The starting design is a nanobody modelled against a bacterial DUF1778 domain-containing protein.

Target sequence: MATTVNFTGAVDRDLLKRAKIIAAKTDTSVNALFNAELRHLVETFEAAEATGNQNYRRLLDFSLGRLAGDEAMRALGIDSEEDLFLLMAQAHLPMPRLPDAVTGDMVEQLKSLAG

Starting design: QVQLQESGGGLVQAGGSLRLSCAASGGTIINFDMAWFRQAPGKAREFAAGINASDGSTDYEDSVKGRFTISRDNAKNTMYLQMNSLKPEDTAVYYCAALLRLFEIPLEELRNARYWGKGTQVTVSS

The predicted pose of the binder on its target:
């Protein structure tokens, strides 16, 4: 339990800033939040590996942006985005991050519809 | 969306045989744990037989072992239940269930599966 090591990595600047705010508001630390999330990921991945199937790994690849949604659905053998999103929730995985360019285009599309 | 459709039920004399089918659409059954449950009048829905997605291993409720055989044909996207030596106590509505396998679970836990067929009636007369 008390065995810890230091780790140095690169993180998204805005994400870290927001995590520091959350840690301050909840009277905890970024380190505690990070270790909790890393533990969850490791334990979940290992439990899924024990099944011998690749379904969790495919969901993780989708979460990391390494698979498009349609590619993930084909690999999982489903044809519904709703089923994909429910499986993501069931796996406790975050939805993939949209690129900044896609985010900007989406905002302009929403403004035109509100028009 | 995954949809399941059972067929093959009917009326049969005790000692007879039936083969139930569960055809799947909107999903590929190779990735799903699948099971048959049955519900007799006035009773709770009970696990009868199940088949594991990855290695095809099977599990059976004790009262049907040796008489029922679960199998699947991935090319036809269909699961089967071969029921032999039928008894009046096998009379029930038979449901197929499917759950996309993320973690190892006992097959009877498919009681909590997301996808269910509407059921097919099996009636065994004495």
């Amino acid at each position: 339990m008390a065995t810890t090591v230091n780790f140095t990595g690169a993180v998204d600047r805005d994400l870290l800033k927001r995590a520091k705010i959350i840690a301050a508001k909840t009277d905890t630390s970024v380190n505690a939040l990070f270790n909790a999330e890393l533990r969850h990921l490791v334990e979940t991945f290992e439990a899924a590996e024990a099944t011998g199937n690749q379904n969790y790994r495919r969901l993780l690849d989708f979460s990391l942006g390494r698979l498009a949604g349609d590619e993930a659905m084909r690999a999982l053998g489903i044809d519904s985005e709703e089923d994909l999103f429910l499986l993501m929730a069931q796996a406790h995985l975050p939805m993939p991050r949209l690129p900044d360019a896609v985010t900007g285009d989406m905002v302009e599309q929403l403004k035109s519809l509100a028009g | 969306q995954v949809q399941l459709q059972e067929s093959g039920g009917g009326l049969v004399q005790a000692g007879g045989s039936l083969r139930l089918s569960c055809a799947a659409s909107g999903g590929t059954i190779i990735n799903f744990d699948m099971a048959w449950f049955r519900q007799a009048p006035g009773k709770a829905r009970e696990f009868a037989a199940g088949i594991n997605a990855s290695d095809g291993s099977t599990d059976y409720e004790d009262s049907v072992k040796g008489r029922f055989t679960i199998s699947r044909d991935n090319a036809k996207n269909t699961m089967y239940l071969q029921m032999n030596s039928l008894k009046p106590e096998d009379t029930a509505v038979y449901y197929c269930a499917a759950l996309l396998r993320l973690f190892e679970i006992p097959l009877e836990e498919l009681r909590n599966a997301r996808y269910w067929g509407k059921g097919t009636q099996v009636t065994v007369s004495s």

All structures and binding effects here come from computation, and none has been measured. Residues are numbered sequentially along each chain, not by an antibody scheme.

The nanobody's CDR3 lies across a mostly helical surface. Its L100 rests on target N55, L76 and L87, its L102 on target N55, L59 and Q90, and its F103 on target T44, A47, A48 and Y56. In CDR1, G26 and T28 form backbone hydrogen bonds with target D79 and G77, respectively. Every mutation is in the binder, and each mutant is compared with the working design, the best one so far.

## Mutant 1: R101K

Q: What does R101K, an exchange of positive residues in CDR3, do?

A: R101K is predicted to be helpful and enters the working design. Like arginine, lysine lies against target T51 and hydrogen-bonds through its backbone to target N53 and N55. Binder E104 gains contact with T51, so the smaller group may let the loop settle better.

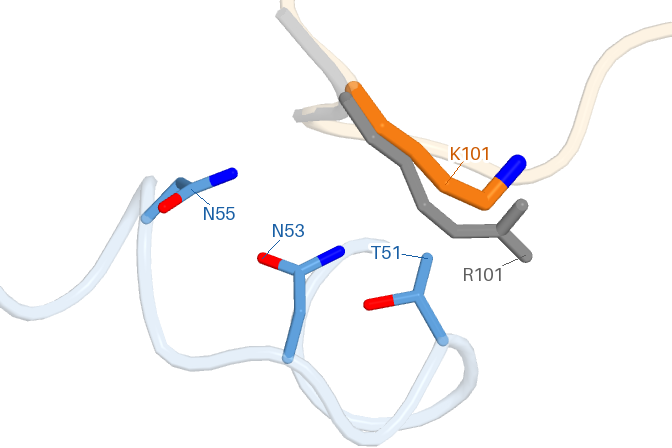
R101K beside target T51, N53 and N55, with the old side chain gray, the new one orange and target residues blue. Dashes in these pictures mark polar contacts in a single prediction; some don't hold up in repeat predictions, and the text doesn't count them.

## Mutant 2: L102V

Q: How does shortening a CDR3 side chain with L102V turn out?

A: L102V is predicted to be harmful, so leucine stays. In the working design it reaches target N55, Y56, L59 and A91, whereas valine meets only Y56. Binder L100 also loses contact with N55. Valine is probably too short to fill this space.

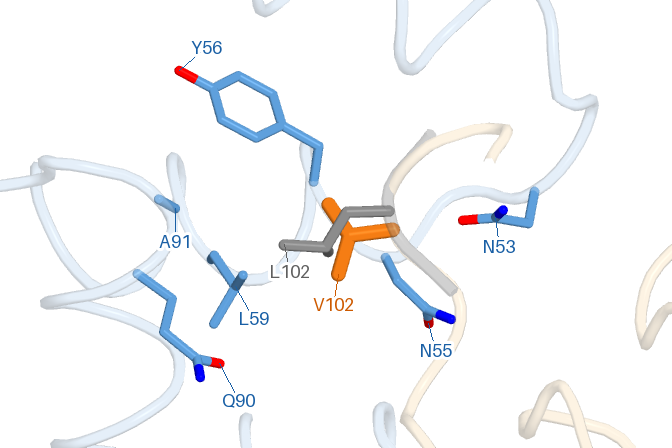
L102V among target N55, Y56, L59 and A91.

## Mutant 3: L99R and L100I

Q: What follows when CDR3 takes L99R and L100I together?

A: The pair is predicted to be harmful and is dropped. L99 grazes target Q90, while R99 finds no lasting partner. I100 keeps leucine's contacts with target N55 and L87 and adds I78, and binder N31 gains contacts with target A75 and L76. However, binder K101, L102 and F103 lose their packing against target T51, Y56 and T44, respectively. Those losses may outweigh the gains, though neither mutation can be singled out.

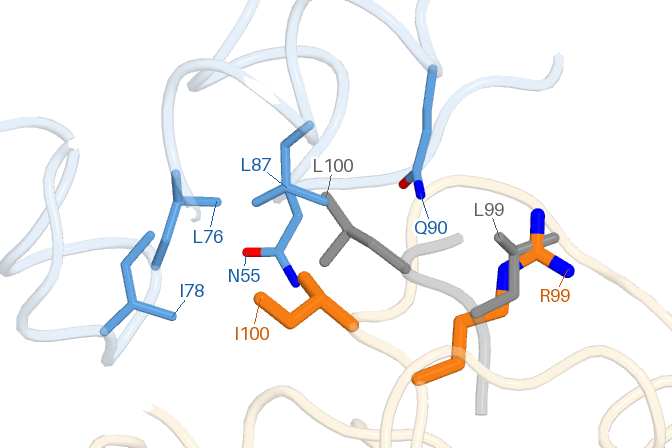
L99R and L100I with target N55, L76, I78, L87 and Q90.

## Mutant 4: K101S

Q: Does removing a CDR3 charge with K101S matter?

A: K101S is predicted to be harmless but no improvement, and lysine remains. Serine gives up packing on target T51 and keeps the backbone bonds to target N53 and N55. Its side chain also hydrogen-bonds to N53, as binder S54 now does, which may offset the loss.

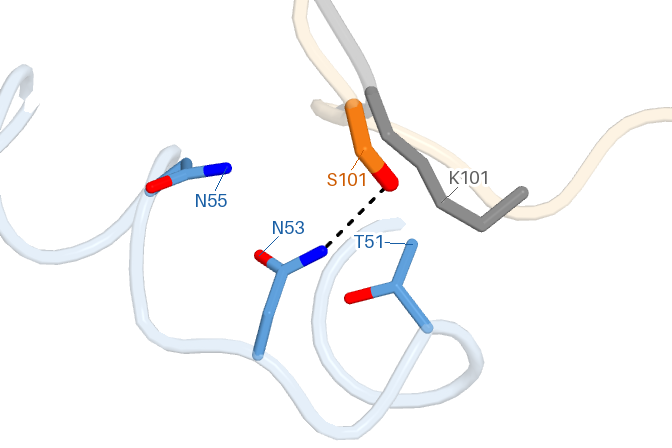
K101S next to target T51, N53 and N55.

## Mutant 5: S54G

Q: What happens when S54G removes a side chain from CDR2?

A: The predicted effect of S54G is neutral, and serine is retained. Serine hydrogen-bonds to the backbone of target T51, while glycine makes no stable contact. That bond apparently contributes little.

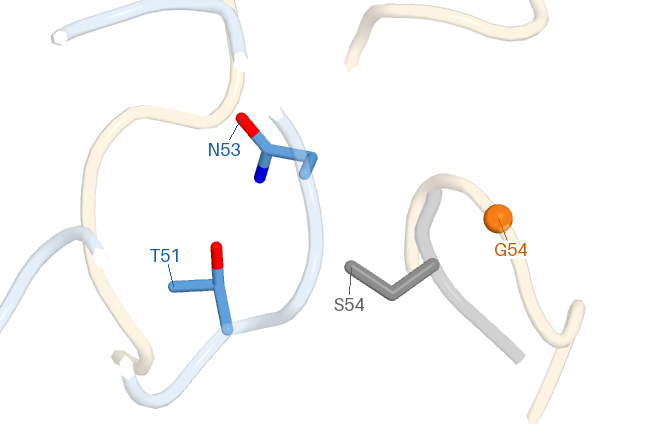
S54G near target T51 and N53.

## Mutant 6: L99E

Q: How does L99E, which adds an acid to CDR3, fare?

A: L99E is predicted to be harmless, without a gain that would change the working design. Glutamate turns a glancing contact with target Q90 into a hydrogen bond. Such a bond may be worth little where water can compete for it.

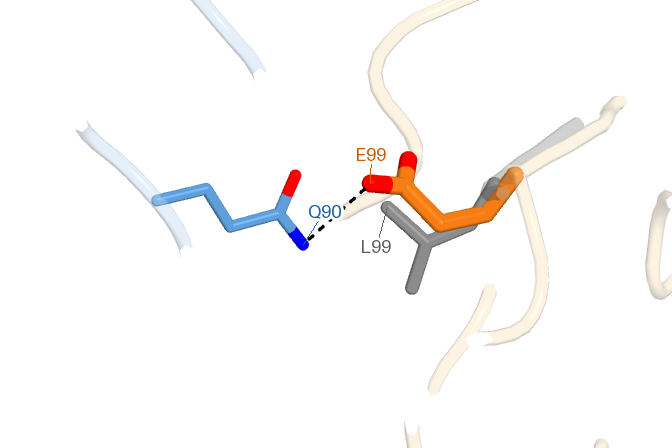
L99E alongside target Q90.

## Mutant 7: T28E and K101R

Q: What comes of pairing T28E in CDR1 with the reversion K101R?

A: This combination is predicted to be very harmful and is discarded. Beforehand, T28 packs against target G77 and bonds to its backbone, and K101 contacts target T51, N53 and N55. The mutant cannot be placed reliably, so its contacts are unknown. Since it is simply the starting design plus T28E, glutamate is the likely reason, perhaps through repulsion from target D79.

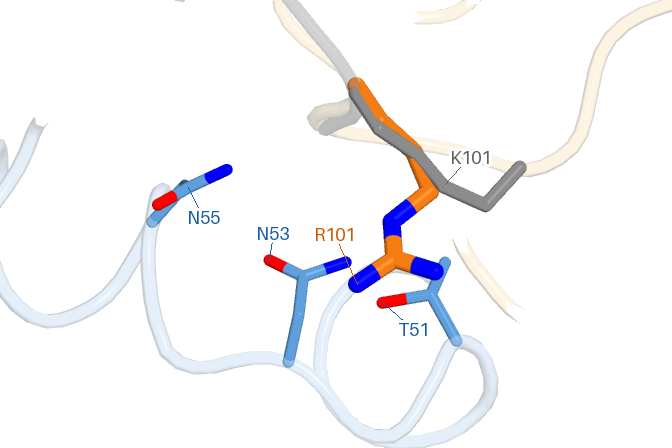
K101R with target T51, N53 and N55.

## Mutant 8: L99S and E104L

Q: What if CDR3 loses one leucine through L99S and gains another through E104L?

A: Together they are predicted to be helpful, and both join the working design. S99 gives up the faint contact with target Q90. Where E104 touches only target T51, L104 also covers A50, although binder L102 loses contact with target Y56. Leucine plausibly suits the methyl groups of A50 and T51, but this mutant does not separate the two mutations.

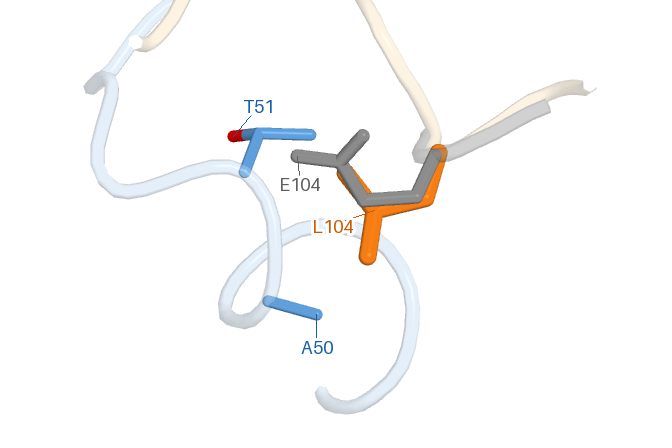
E104L against target A50 and T51.

## Mutant 9: N31E and F103Y

Q: How do N31E in CDR1 and F103Y in CDR3 act together?

A: They are predicted to be strongly harmful, and neither is kept. N31 hydrogen-bonds to the backbone of target L76, whereas E31 bonds to target N55. Y103 retains phenylalanine's contacts with target T44, A47, A48 and Y56, and binder T28 gains a bond to the backbone of target G77. The contacts do not explain so large a drop, though burying a new charge or hydroxyl could be costly.

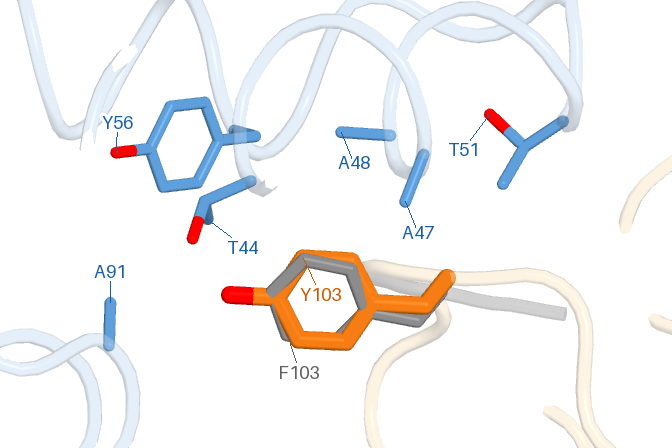
F103Y amid target T44, A47, A48 and Y56.

## Mutant 10: L102Y

Q: What is the effect of placing a ring in CDR3 with L102Y?

A: L102Y is predicted to be very harmful, so leucine stays. Leucine nestles against target N55, L59 and Q90, but the mutant has no dependable modelled position. With valine also faring worse, the site seems to favor leucine's size and shape.

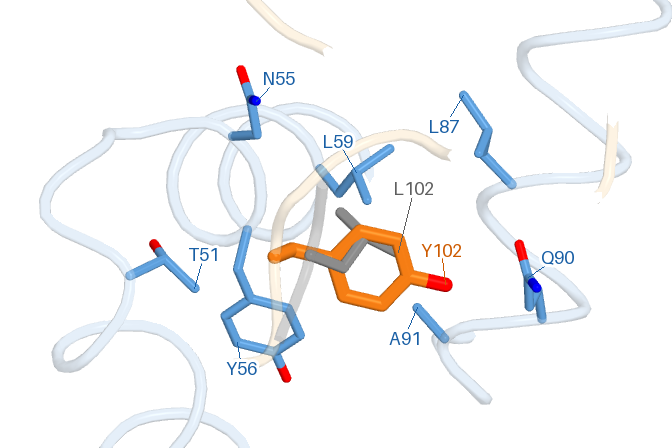
L102Y with target N55, Y56, L59 and Q90.

## Mutant 11: L100Y

Q: And what does the same exchange do two residues earlier, as L100Y?

A: Here tyrosine is predicted to be helpful, and L100Y is carried forward. It preserves leucine's packing with target N55, L76 and L87, extends to I78, and hydrogen-bonds to N55 and the backbone of L76. A ring bearing a hydroxyl appears well matched to this mix of nonpolar side chains and polar groups.

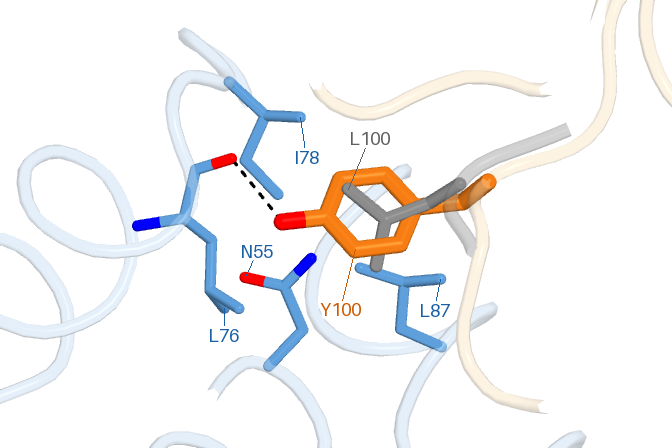
L100Y among target N55, L76, I78 and L87.

## Mutant 12: G27F

Q: How does the design respond to G27F in CDR1?

A: G27F is predicted to be severely harmful and is set aside. Glycine only brushes target G77 and I78, and phenylalanine merely brushes G77. Target D83 loses its hydrogen bond with the backbone of binder V2 and its packing with binder Y115. The bulky ring may displace this edge of the binder.

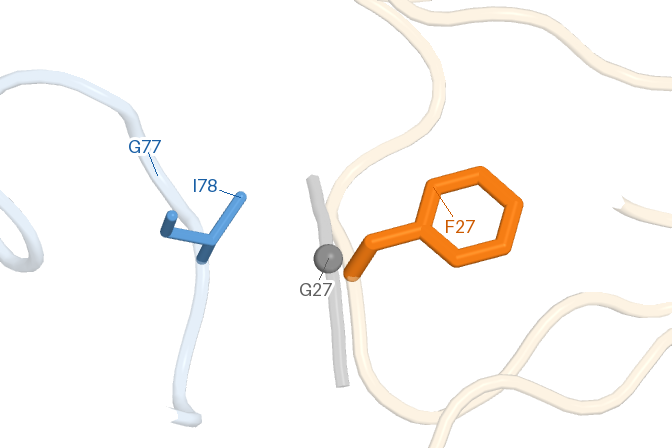
G27F beside target G77 and I78.

## Mutant 13: L104K

Q: What does a positive charge in CDR3, from L104K, bring?

A: The prediction is that L104K is harmful, and leucine remains. Lysine still lies against target A50 and T51 and adds a hydrogen bond to the A50 backbone, but binder F103 loses contact with target Y56. This supports the inference that position 104 prefers a nonpolar side chain.

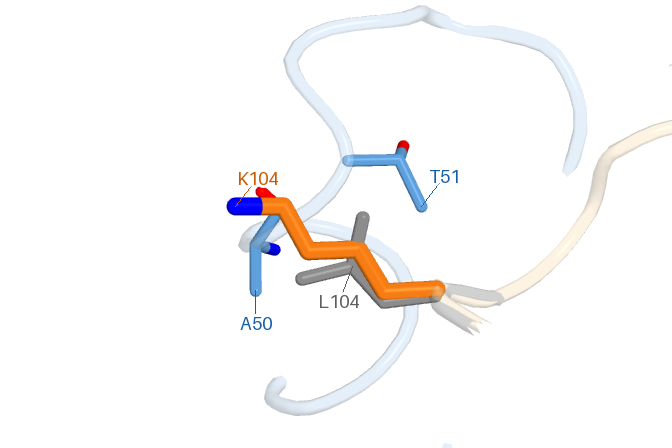
L104K next to target A50 and T51.

## Mutant 14: G26F and Y100I

Q: What results from G26F in CDR1 combined with Y100I in CDR3?

A: The two are predicted to be harmful together, leaving the working design unchanged. F26 trades glycine's backbone bond with target D79 for packing on I78 and D79. I100 keeps tyrosine's packing but lacks its hydrogen bonds. Binder V2 and T28 also lose their backbone bonds to target D83 and G77. New bonds from binder N31 to target N55 and A75, and a salt bridge from binder R114 to D83, apparently do not compensate. Either mutation could be responsible.

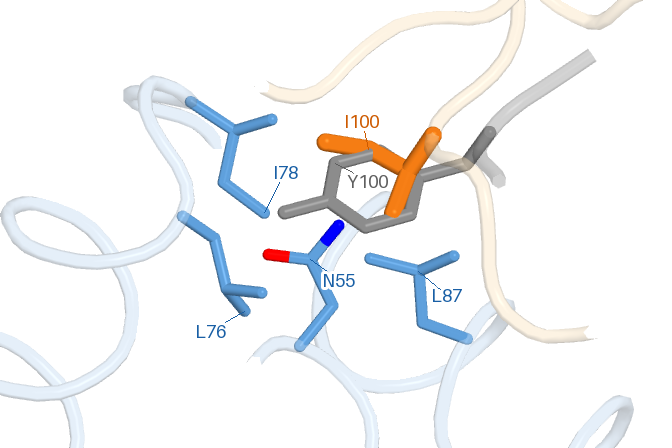
Y100I with target N55, L76, I78 and L87.

## Mutant 15: G27S

Q: How does a small side chain in CDR1, from G27S, perform?

A: G27S is predicted to be very harmful, so glycine stays. Serine replaces light contact with target G77 and I78 with a hydrogen bond to the G77 backbone. Meanwhile binder V2, G26 and T28 lose their backbone bonds to target D83, D79 and G77, respectively. Since small and large replacements both do badly, the loop probably needs a shape that glycine adopts most easily.

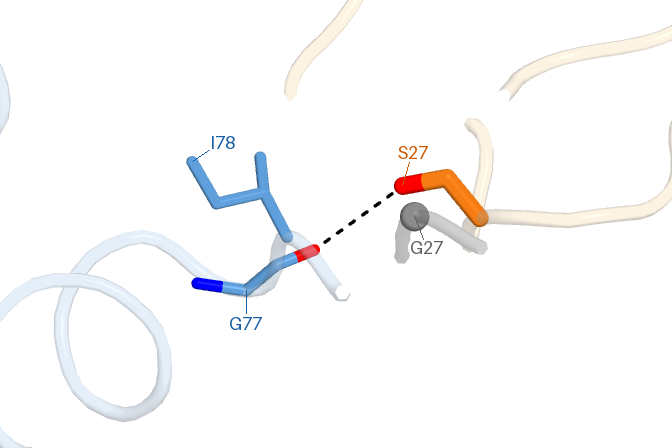
G27S near target G77 and I78.

## Mutant 16: L102R and F103Y

Q: What do the neighboring CDR3 mutations L102R and F103Y do?

A: This pair is predicted to be highly harmful and is not adopted. In the working design, L102 meets target N55 and L59, and F103 meets target T44, A47, A48 and Y56. The mutant's placement is too uncertain to assign contacts. Added charge and polarity may suit this largely nonpolar surface poorly, but each mutation's share is unknown.

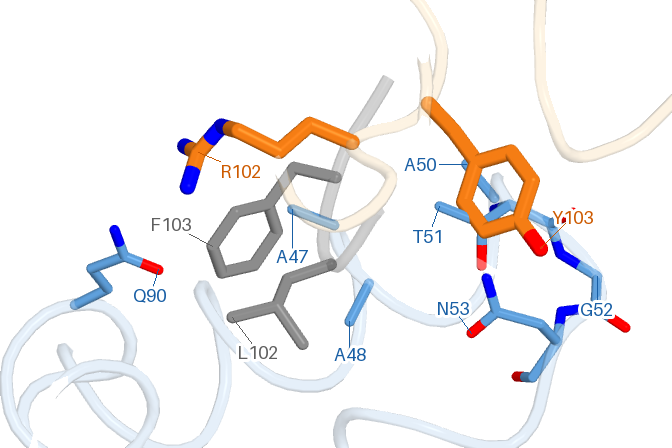
L102R and F103Y laid onto the earlier design's pose, with target A47, A48, T51, N53 and Q90.

## The resulting design

The best design overall is mutant 11, which carries L99S, L100Y, R101K and E104L. Its predicted binding is far better than that of the starting design, and its interface is modelled with moderate confidence.

Final sequence: QVQLQESGGGLVQAGGSLRLSCAASGGTIINFDMAWFRQAPGKAREFAAGINASDGSTDYEDSVKGRFTISRDNAKNTMYLQMNSLKPEDTAVYYCAASYKLFLIPLEELRNARYWGKGTQVTVSS

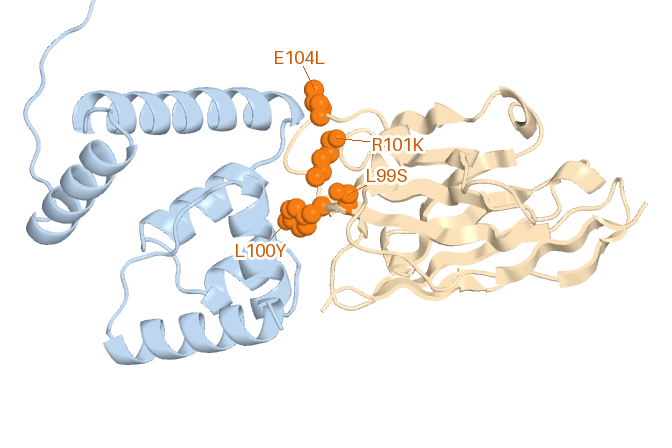
The whole final complex, with the target pale blue, the binder pale orange and side chains that differ from the start as orange spheres.

## What this target wants from a binder

The predictions favor a largely nonpolar CDR3 face. That means tyrosine at 100 to pack and hydrogen-bond around target N55 and L76, leucine at 102 against target L59, and probably leucine at 104 over target A50 and T51. Phenylalanine at 103 covers the target patch around A47 and Y56, though tyrosine there is tested only alongside other mutations. Position 101 bonds through its backbone and accepts lysine or serine, while binder positions 54 and 99 seem to allow some variation.

In CDR1, the predictions favor glycine at 27 and intact backbone bonds from G26 and T28 to target D79 and G77. They argue against an acid at 28, a shorter or bulkier residue at 102, lysine at 104, and new contacts that come at the cost of those backbone bonds.